Design review of a minibinder against a Rothia AIG2-like protein

The target was a gamma-glutamylcyclotransferase AIG2-like domain-containing protein from Rothia.

Target sequence, possibly a single domain: MIEHLPVFVYGTLRPGGSNEHVFGPARRTHLPAVLAGFEMVTNGSYPYILAMPTVQDVTGQDAGTPLVQGTLVFVDSADWASTAARLDALEGTDPRRPIHDGNLYNRVQLTVTTEDGAKHLAWVYVPPASAQPTLRQRYPLVPGNDWLAR

Starting binder sequence: MSEEERKKFEKKFLKSALVRAKGGIKLFKLMIEDAPEEKKEKLREKLEKFIEFYRKLHRKENEEELFDEYMSQ

Computed backbone of the complex, before any changes:
Amino acid sequence: MIEHLPVFVYGTLRPGGSNEHVFGPARRTHLPAVLAGFEMVTNGSYPYILAMPTVQDVTGQDAGTPLVQGTLVFVDSADWASTAARLDALEGTDPRRPIHDGNLYNRVQLTVTTEDGAKHLAWVYVPPASAQPTLRQRYPLVPGNDWLAR
Amino acid sequence: MSEEERKKFEKKFLKSALVRAKGGIKLFKLMIEDAPEEKKEKLREKLEKFIEFYRKLHRKENEEELFDEYMSQ
């Protein structure tokens, strides 16, 4: 089945977001978190996040790495299978092919950082690779990379 | 969860899913516009399947029945 990991949510699924209800009765806890190296765009109704190349300053250090604001959701193990199914259904992800260009979103594992600086491996829903050039070219940025603050 | 609560959840979930799907259709159309000619046909086939799925969801008179079908994909 789908590996039991926390889920990093950055759009409508966040606490206070229009789709928070999709978690249903699942027992869960939340921590504020950020995902580095992505920028957020939108179709007006919900966001996409797009990986950005790392930009180094003249010293070879990462400078101005964009951060996506989000929430790391830890779902209780007993509720995980049903919750993951609901998330995949909403996000248009084939659970047998979580990385597939036919998906609305792919489900991938990425490392996010909570406020205490801790790193967490998390499930993240991101656009398929085939969609990313069009999203970069045609979709407006969400200022501040923060869906709920927009 | 009571049956009334389940029906509310299912209706709200399907509404959210339709918003996602509508956005997906628009994105596929733009992807076709941007794609090289040799890739357009495959993308059109994917778009047509997705539109058919969207129309099926949208045409159902009872959104509760659509939820079970949608969750089974």

Every structure and outcome described here was a computational prediction, and none was measured in the laboratory.

1. Predicted affinity for the Y70F and Q73I variant stayed about the same. In the binder's third helix, Phe70 lacked the hydroxyl that had bonded to the backbone of target Ala89, but still lay against that residue and also reached Leu90. Terminal Ile73, like the glutamine before it, only grazed the target. The lost bond appeared dispensable or compensated, and the starting design remained the template, the best design so far.

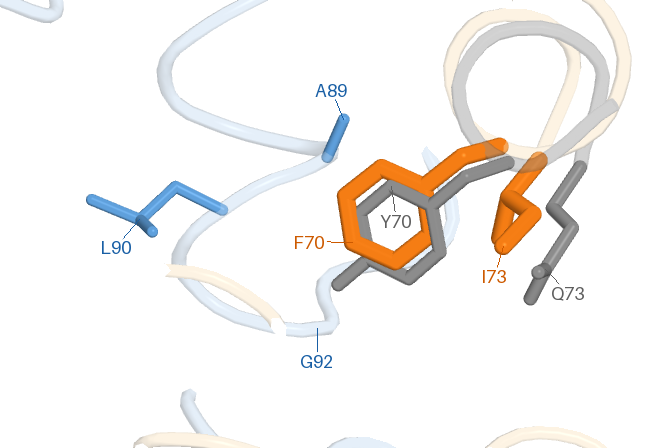
Y70F and Q73I near target Ala89, Leu90 and Gly92, with old side chains gray, new ones orange and target residues blue. In every panel, a dashed line is a polar contact in that particular model; the discussion ignores those that don't recur across predictions.

2. When the binder carried R20D and E33F, its predicted affinity fell sharply. In the first helix, Arg20 had hydrogen-bonded to target Thr12 and formed a salt bridge with Glu91, while binder Glu33 had paired with target Arg138. The variant could not be placed reliably on the target. An aspartate facing Glu91 would plausibly be repelled, although the two mutations were not separated.

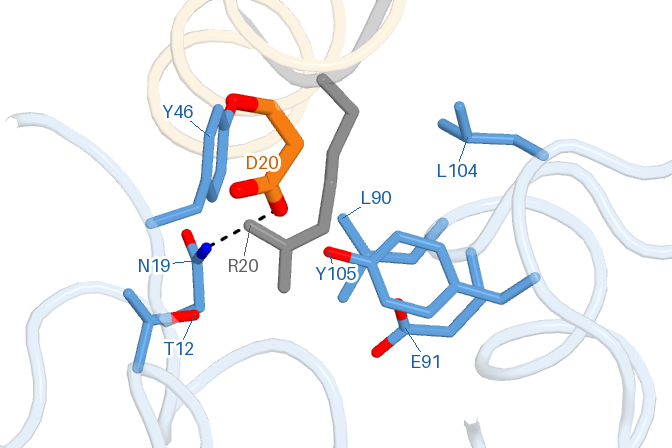
R20D with target Thr12, Tyr46, Leu90 and Glu91.

3. With M31S and Y70I introduced, the computed verdict for binding was essentially no change. Binder Met31 had rested on target Ser130, Ala131 and Thr134, which the short serine hardly reached, and Ile70 lost hold of target Ala89. Neither original side chain seemed essential, though new contacts elsewhere, with target Tyr46 and Asp101, may have offset the losses.

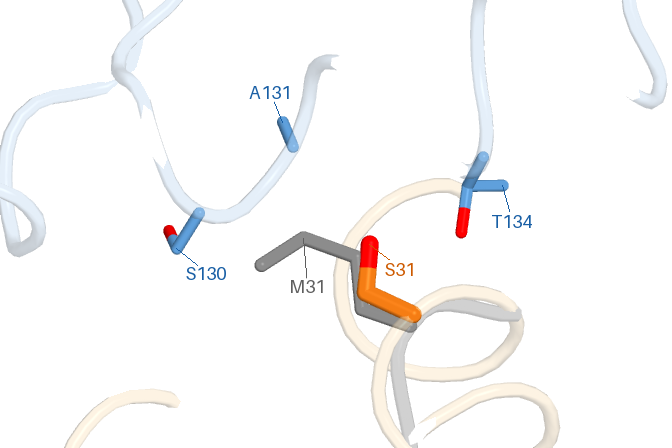
M31S beside target Ser130, Ala131 and Thr134.

4. A17L and M31Q seemed to leave predicted affinity intact. In the first helix, Leu17 settled against target Leu90, which alanine had only brushed, while Gln31 kept just Ala131 of the methionine's target partners. Either both changes mattered little or they cancelled, and neither was kept.

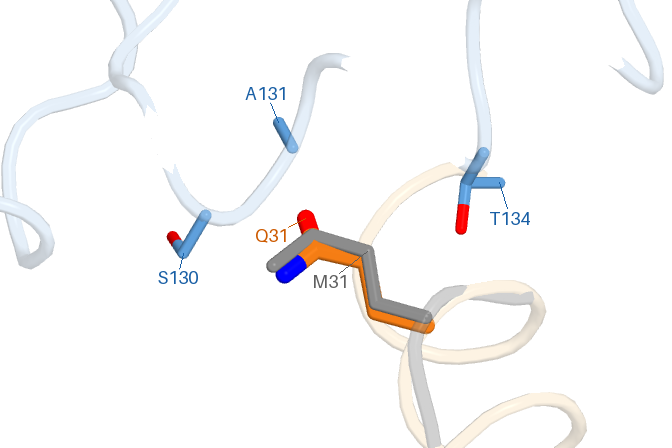
M31Q beside target Ser130, Ala131 and Thr134.

5. Due to F50R and E61L, the modelled interaction was reinforced. In the second helix, Arg50 preserved the phenylalanine's contact with target Leu104 and added a hydrogen bond to the backbone of Gly102. Arginine offers both an aliphatic stem for packing and a polar tip, which may suit this target loop. Binder position 61 made no lasting contact before or after, so F50R was the likelier contributor, though not tested alone. Both mutations entered the template.

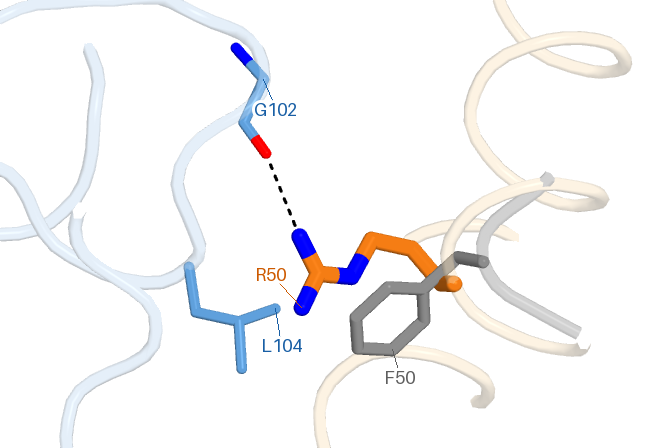
F50R with target Gly102 and Leu104.

6. Swapped into the template, L27M and N62G boosted predicted binding. Leu27, in the first helix, had lain against target Tyr48, Leu135 and Tyr139. Methionine kept the first two and exchanged Tyr139 for Ala131, perhaps because its flexible, unbranched chain fitted this hydrophobic patch better. Binder loop position 62 stayed clear of the target, but glycine could have helped indirectly by easing the turn. Both mutations were carried forward.

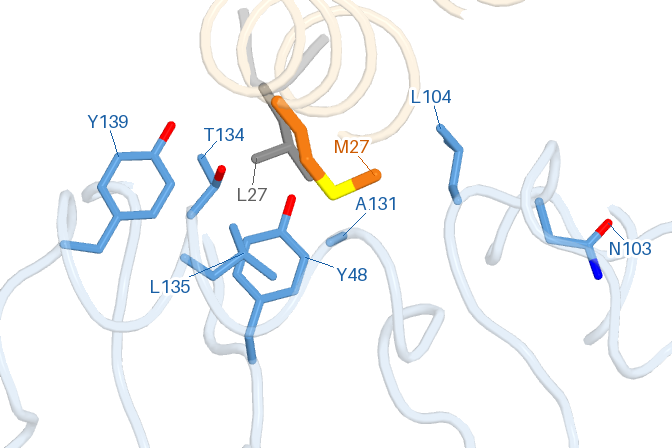
L27M among target Tyr48, Ala131, Leu135 and Tyr139.

7. Predicted affinity for the F13I and M27L variant went down. In the first helix, Ile13 retained target Val22 and Arg86 but lost the phenylalanine's contacts with Ala89 and Leu90. The restored Leu27 again traded target Ala131 for Tyr139. Undoing part of the previous gain was a plausible cause, although a cost from isoleucine could not be excluded.

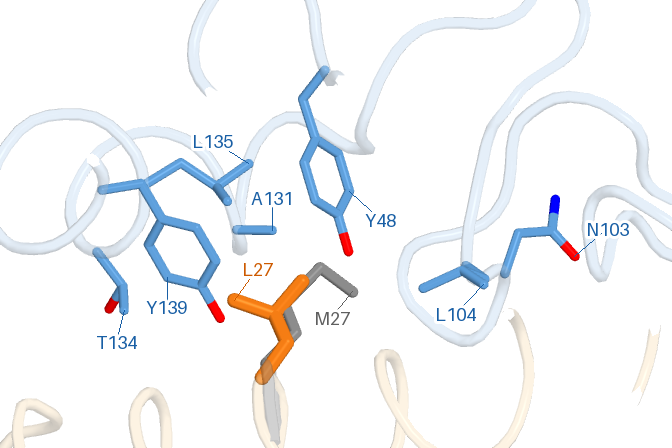
M27L among target Tyr48, Ala131, Leu135 and Tyr139.

8. When the binder carried S16L and V19A, its expected affinity fell. Ser16 had hydrogen-bonded to target Asn19 and His21, whereas leucine could only lean on Asn19, Val22 and Leu90. A helical turn away, Ala19 largely gave up the valine's contact with target Tyr46. The added nonpolar packing apparently did not make up for the lost hydrogen bonds, the reduced cover on Tyr46, or both.

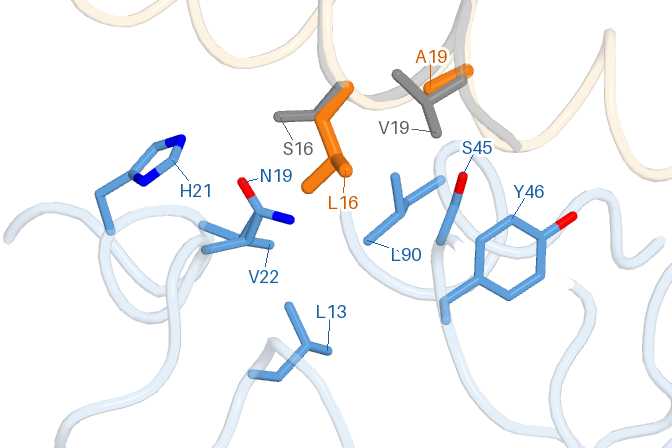
S16L and V19A with target Asn19, His21, Val22, Tyr46 and Leu90.

9. With R20V and G24V introduced, the computed verdict for binding was severe impairment. Val20 kept a backbone hydrogen bond to target Tyr46 and contact with Leu90, but had no polar group for Thr12 or Glu91. Binder Val24 pressed on target Leu104, which glycine had only skimmed. Binder Phe28, Met31 and Lys46 also lost contacts, suggesting that the binder had shifted, possibly because of the added bulk at position 24.

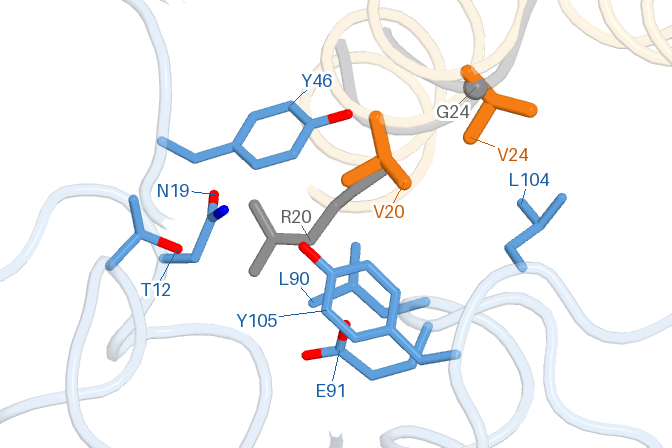
R20V and G24V with target Thr12, Tyr46, Leu90, Glu91 and Leu104.

10. F13V and K46N appeared to leave modelled affinity intact. Val13 touched only target Val22, giving up Arg86, Ala89 and Leu90, while Asn46 in the second helix kept target Gly102 but lost Asp101. Binder Phe9 and Ala17 picked up contacts with target Pro25 and Leu90, respectively, which may have compensated. The template was unchanged, but this tolerance of a smaller residue 13 pointed toward M27L as the cost in variant 7.

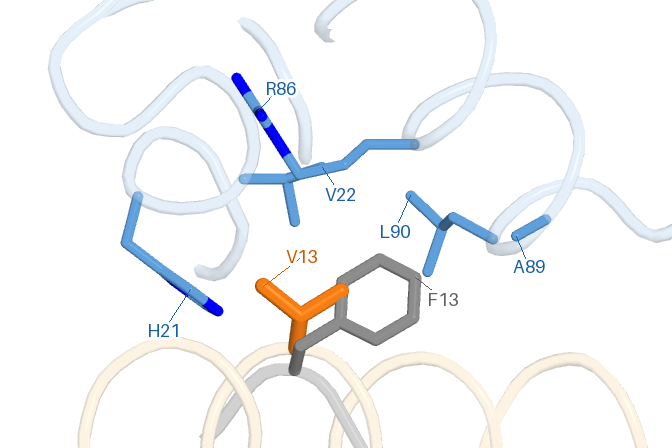
F13V with target Val22, Arg86, Ala89 and Leu90.

11. Due to K8E and G23N, the predicted interaction was badly undermined, and no dependable bound arrangement emerged. Binder Lys8 had made no persistent contact, whereas Gly23, midway along the first helix, had sat just within reach of target Asn43, Tyr46 and Tyr48. A glycine with little contact can still mark a place with no room for a side chain. Crowding by asparagine was therefore the likelier explanation, though the charge reversal at position 8 was not ruled out.

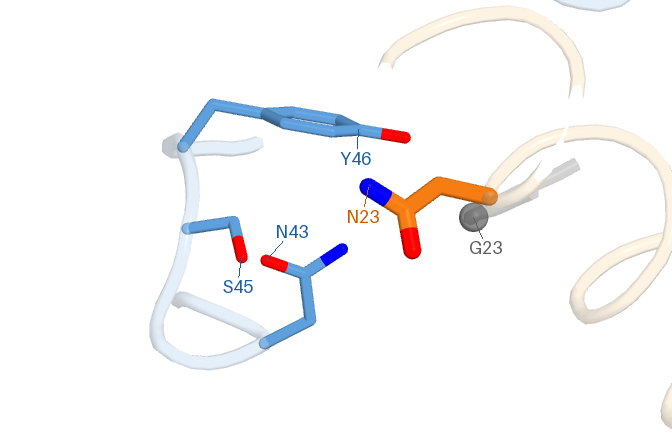
G23N beside target Asn43, Ser45 and Tyr46.

12. Placed in the template, F9N and E33I did not appreciably alter predicted binding. Asn9 lost the phenylalanine's contacts with target Gly24 and Arg86, and Ile33 replaced the salt bridge to target Arg138 with a glancing touch. These positions lay toward opposite ends of the first helix, and their interactions seemed to contribute little.

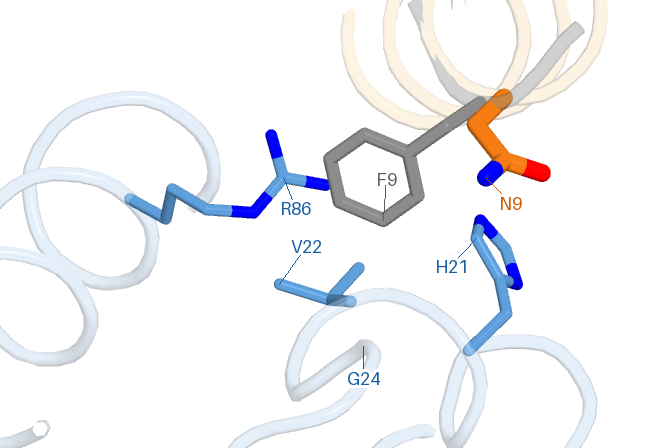
F9N with target His21, Val22, Gly24 and Arg86.

13. Predicted affinity for the F13W and S16R variant dropped. Trp13 held target Val22, Ala89 and Leu90 but lost Arg86. Arg16 lay against target Asn19 and His21 without making the serine's hydrogen bonds. Together with variant 8, this suggested that a small hydrogen-bonding side chain suited position 16, although each test included a second mutation.

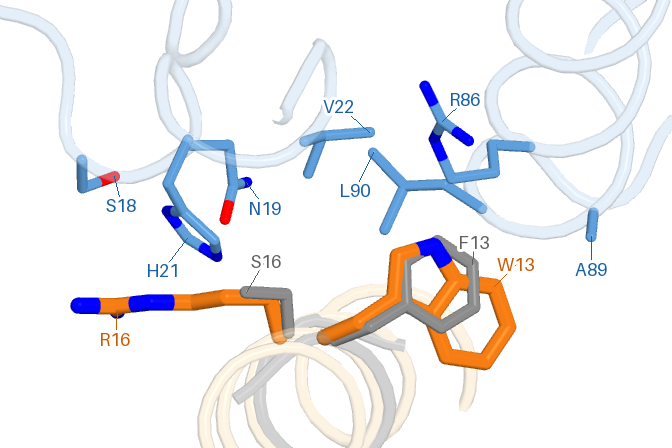
F13W and S16R with target Asn19, His21, Val22, Arg86, Ala89 and Leu90.

14. When the binder carried R20Y and R50M, its computed affinity fell. Tyr20 kept the hydrogen bonds to target Thr12 and Tyr46 and spread onto Leu104 and Tyr105, but being neutral it could form no salt bridge with Glu91. Met50 lost the arginine's contact with target Leu104. Broader packing at position 20 apparently could not cover the missing charge, the loss at position 50, or the two combined.

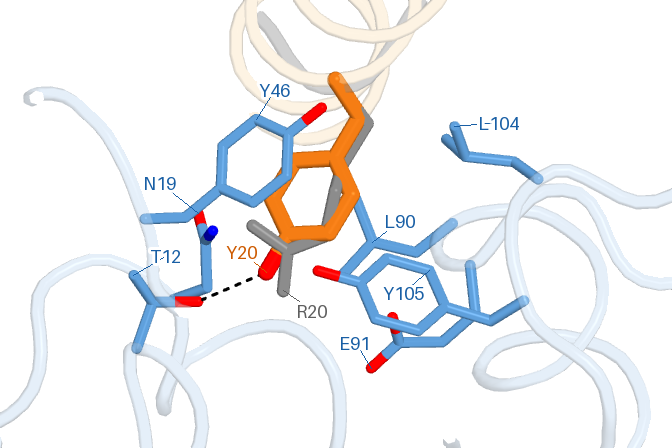
R20Y with target Thr12, Tyr46, Glu91, Leu104 and Tyr105.

15. With K12Y and R20L introduced, the prediction for binding was a large impairment. Binder Tyr12 rested on target His21 much as lysine had. Leu20 still fitted against target Tyr46, Leu90 and Glu91, but made neither the Thr12 hydrogen bond nor the salt bridge, and binder Leu30 slipped off target Tyr139. The likeliest reading was that hydrophobic bulk could not replace the arginine's polar interactions.

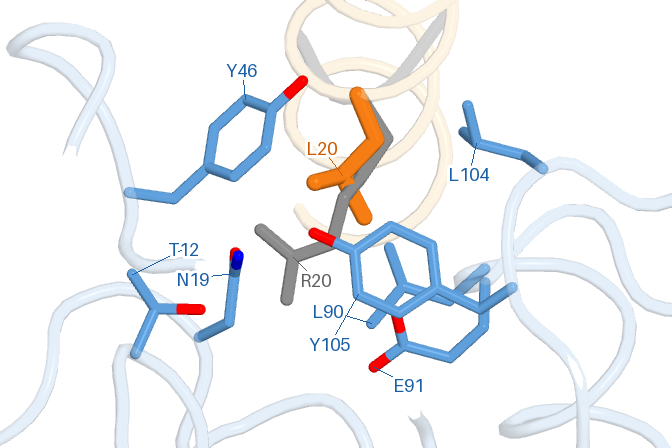
R20L with target Thr12, Tyr46, Leu90 and Glu91.

16. L30Y and E33D seemed to leave predicted affinity where it was. Late in the first helix, Tyr30 covered target Arg138 and Tyr139 as leucine had, so an aromatic ring appeared an acceptable substitute. The shorter Asp33 scarcely reached target Arg138, again suggesting that this salt bridge was optional. Neither mutation was adopted.

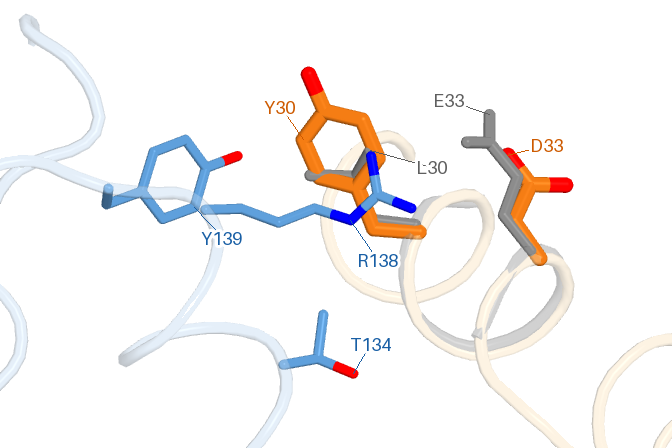
L30Y and E33D beside target Thr134, Arg138 and Tyr139.

17. Due to R20K and G24I, the modelled interaction was greatly weakened. Lys20 preserved the salt bridge with target Glu91 but not the hydrogen bond to Thr12, whereas arginine's broad guanidinium group had served both. Binder Ile24 met target Leu104, while binder Phe28 and Lys46 came away from the target loop bearing Asp101 and Gly102. As in variant 9, a branched residue at position 24 may have wedged the surfaces apart, so lysine's share of the loss was uncertain.

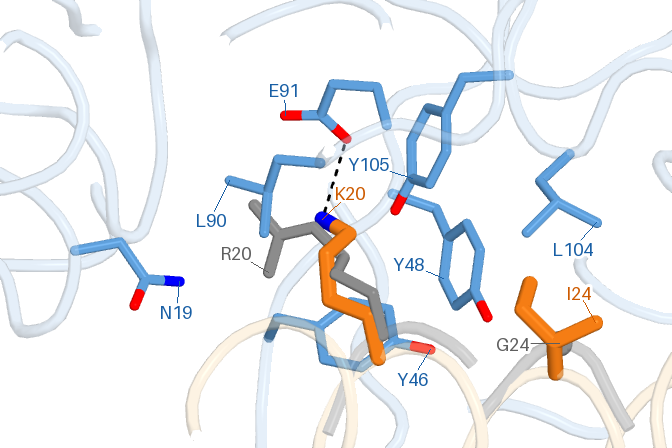
R20K and G24I with target Tyr46, Leu90, Glu91, Leu104 and Tyr105.

18. Swapped into the template, L30K and E33R severely impaired predicted binding, leaving no trustworthy model of the complex. Binder Leu30 had lain on target Arg138 and Tyr139, and Glu33 had paired with that same arginine. Since losing the salt bridge had been tolerated before, the probable causes were repulsion between the new positive charges and Arg138, the loss of nonpolar packing at position 30, or both.

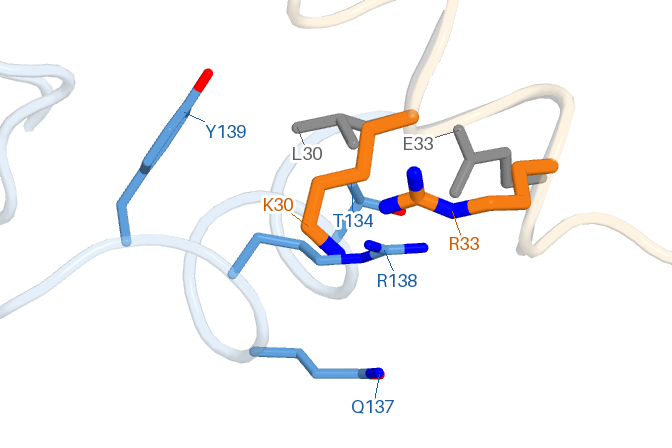
L30K and E33R laid onto the template's pose, beside target Thr134, Gln137, Arg138 and Tyr139.

19. Predicted affinity for the E33Y and K46Q variant held about steady. Tyr33 lay against target Arg138 in place of the salt bridge, and Gln46 kept target Gly102 while losing Asp101. Binder Gly24 gained a backbone hydrogen bond to target Tyr46. Both mutated positions again accepted neutral residues, and the template stayed as it was.

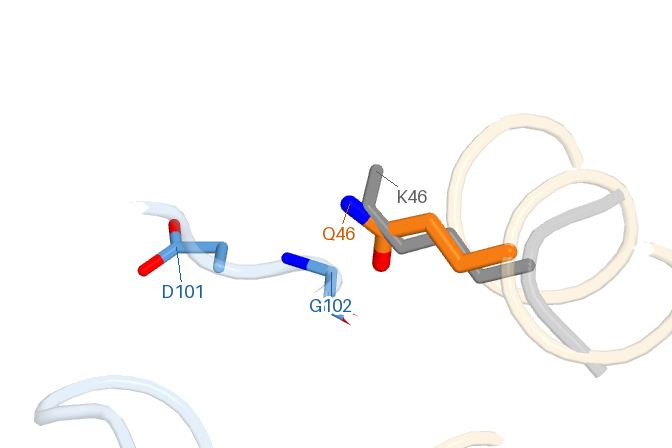
K46Q beside target Asp101 and Gly102.

The best design was variant 6, which carried L27M, F50R, E61L and N62G. It was predicted to bind far better than the starting design, and its interface was modelled with confidence.

Final binder sequence: MSEEERKKFEKKFLKSALVRAKGGIKMFKLMIEDAPEEKKEKLREKLEKRIEFYRKLHRKLGEEELFDEYMSQ

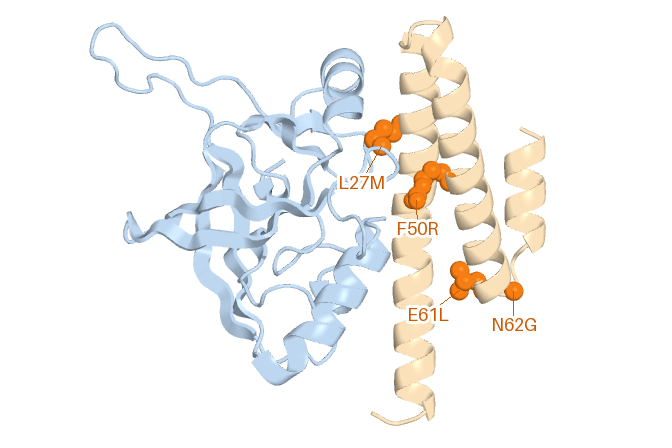
The whole final complex, with the target pale blue, the binder pale orange and side chains that differ from the start as orange spheres.

The predictions favored a binder whose first helix carried most of the interface, centred on Arg20. That arginine joined target Thr12 and Glu91 while resting on Tyr46 and Leu90. Every variant that replaced it fared worse, always alongside a second mutation, and the least damaging was the one whose tyrosine kept the Thr12 bond. Nearby, the paired mutations pointed to a small polar Ser16 for target Asn19 and His21, a nonpolar Val19 on target Tyr46, and glycines at binder positions 23 and 24, where space seemed tight.

Further along, the predictions favored a flexible, hydrophobic Met27 against target Tyr48, Ala131 and Leu135, leucine or tyrosine at binder position 30 over target Arg138 and Tyr139, and Arg50 reaching from the second helix to target Leu104. Binder positions 9, 31, 33, 46 and 70 tolerated lost contacts, as did position 13 when it became valine. The changes to avoid, on this computed evidence, were replacing Arg20, adding bulk at binder positions 16, 23 or 24, and placing positive charges opposite target Arg138.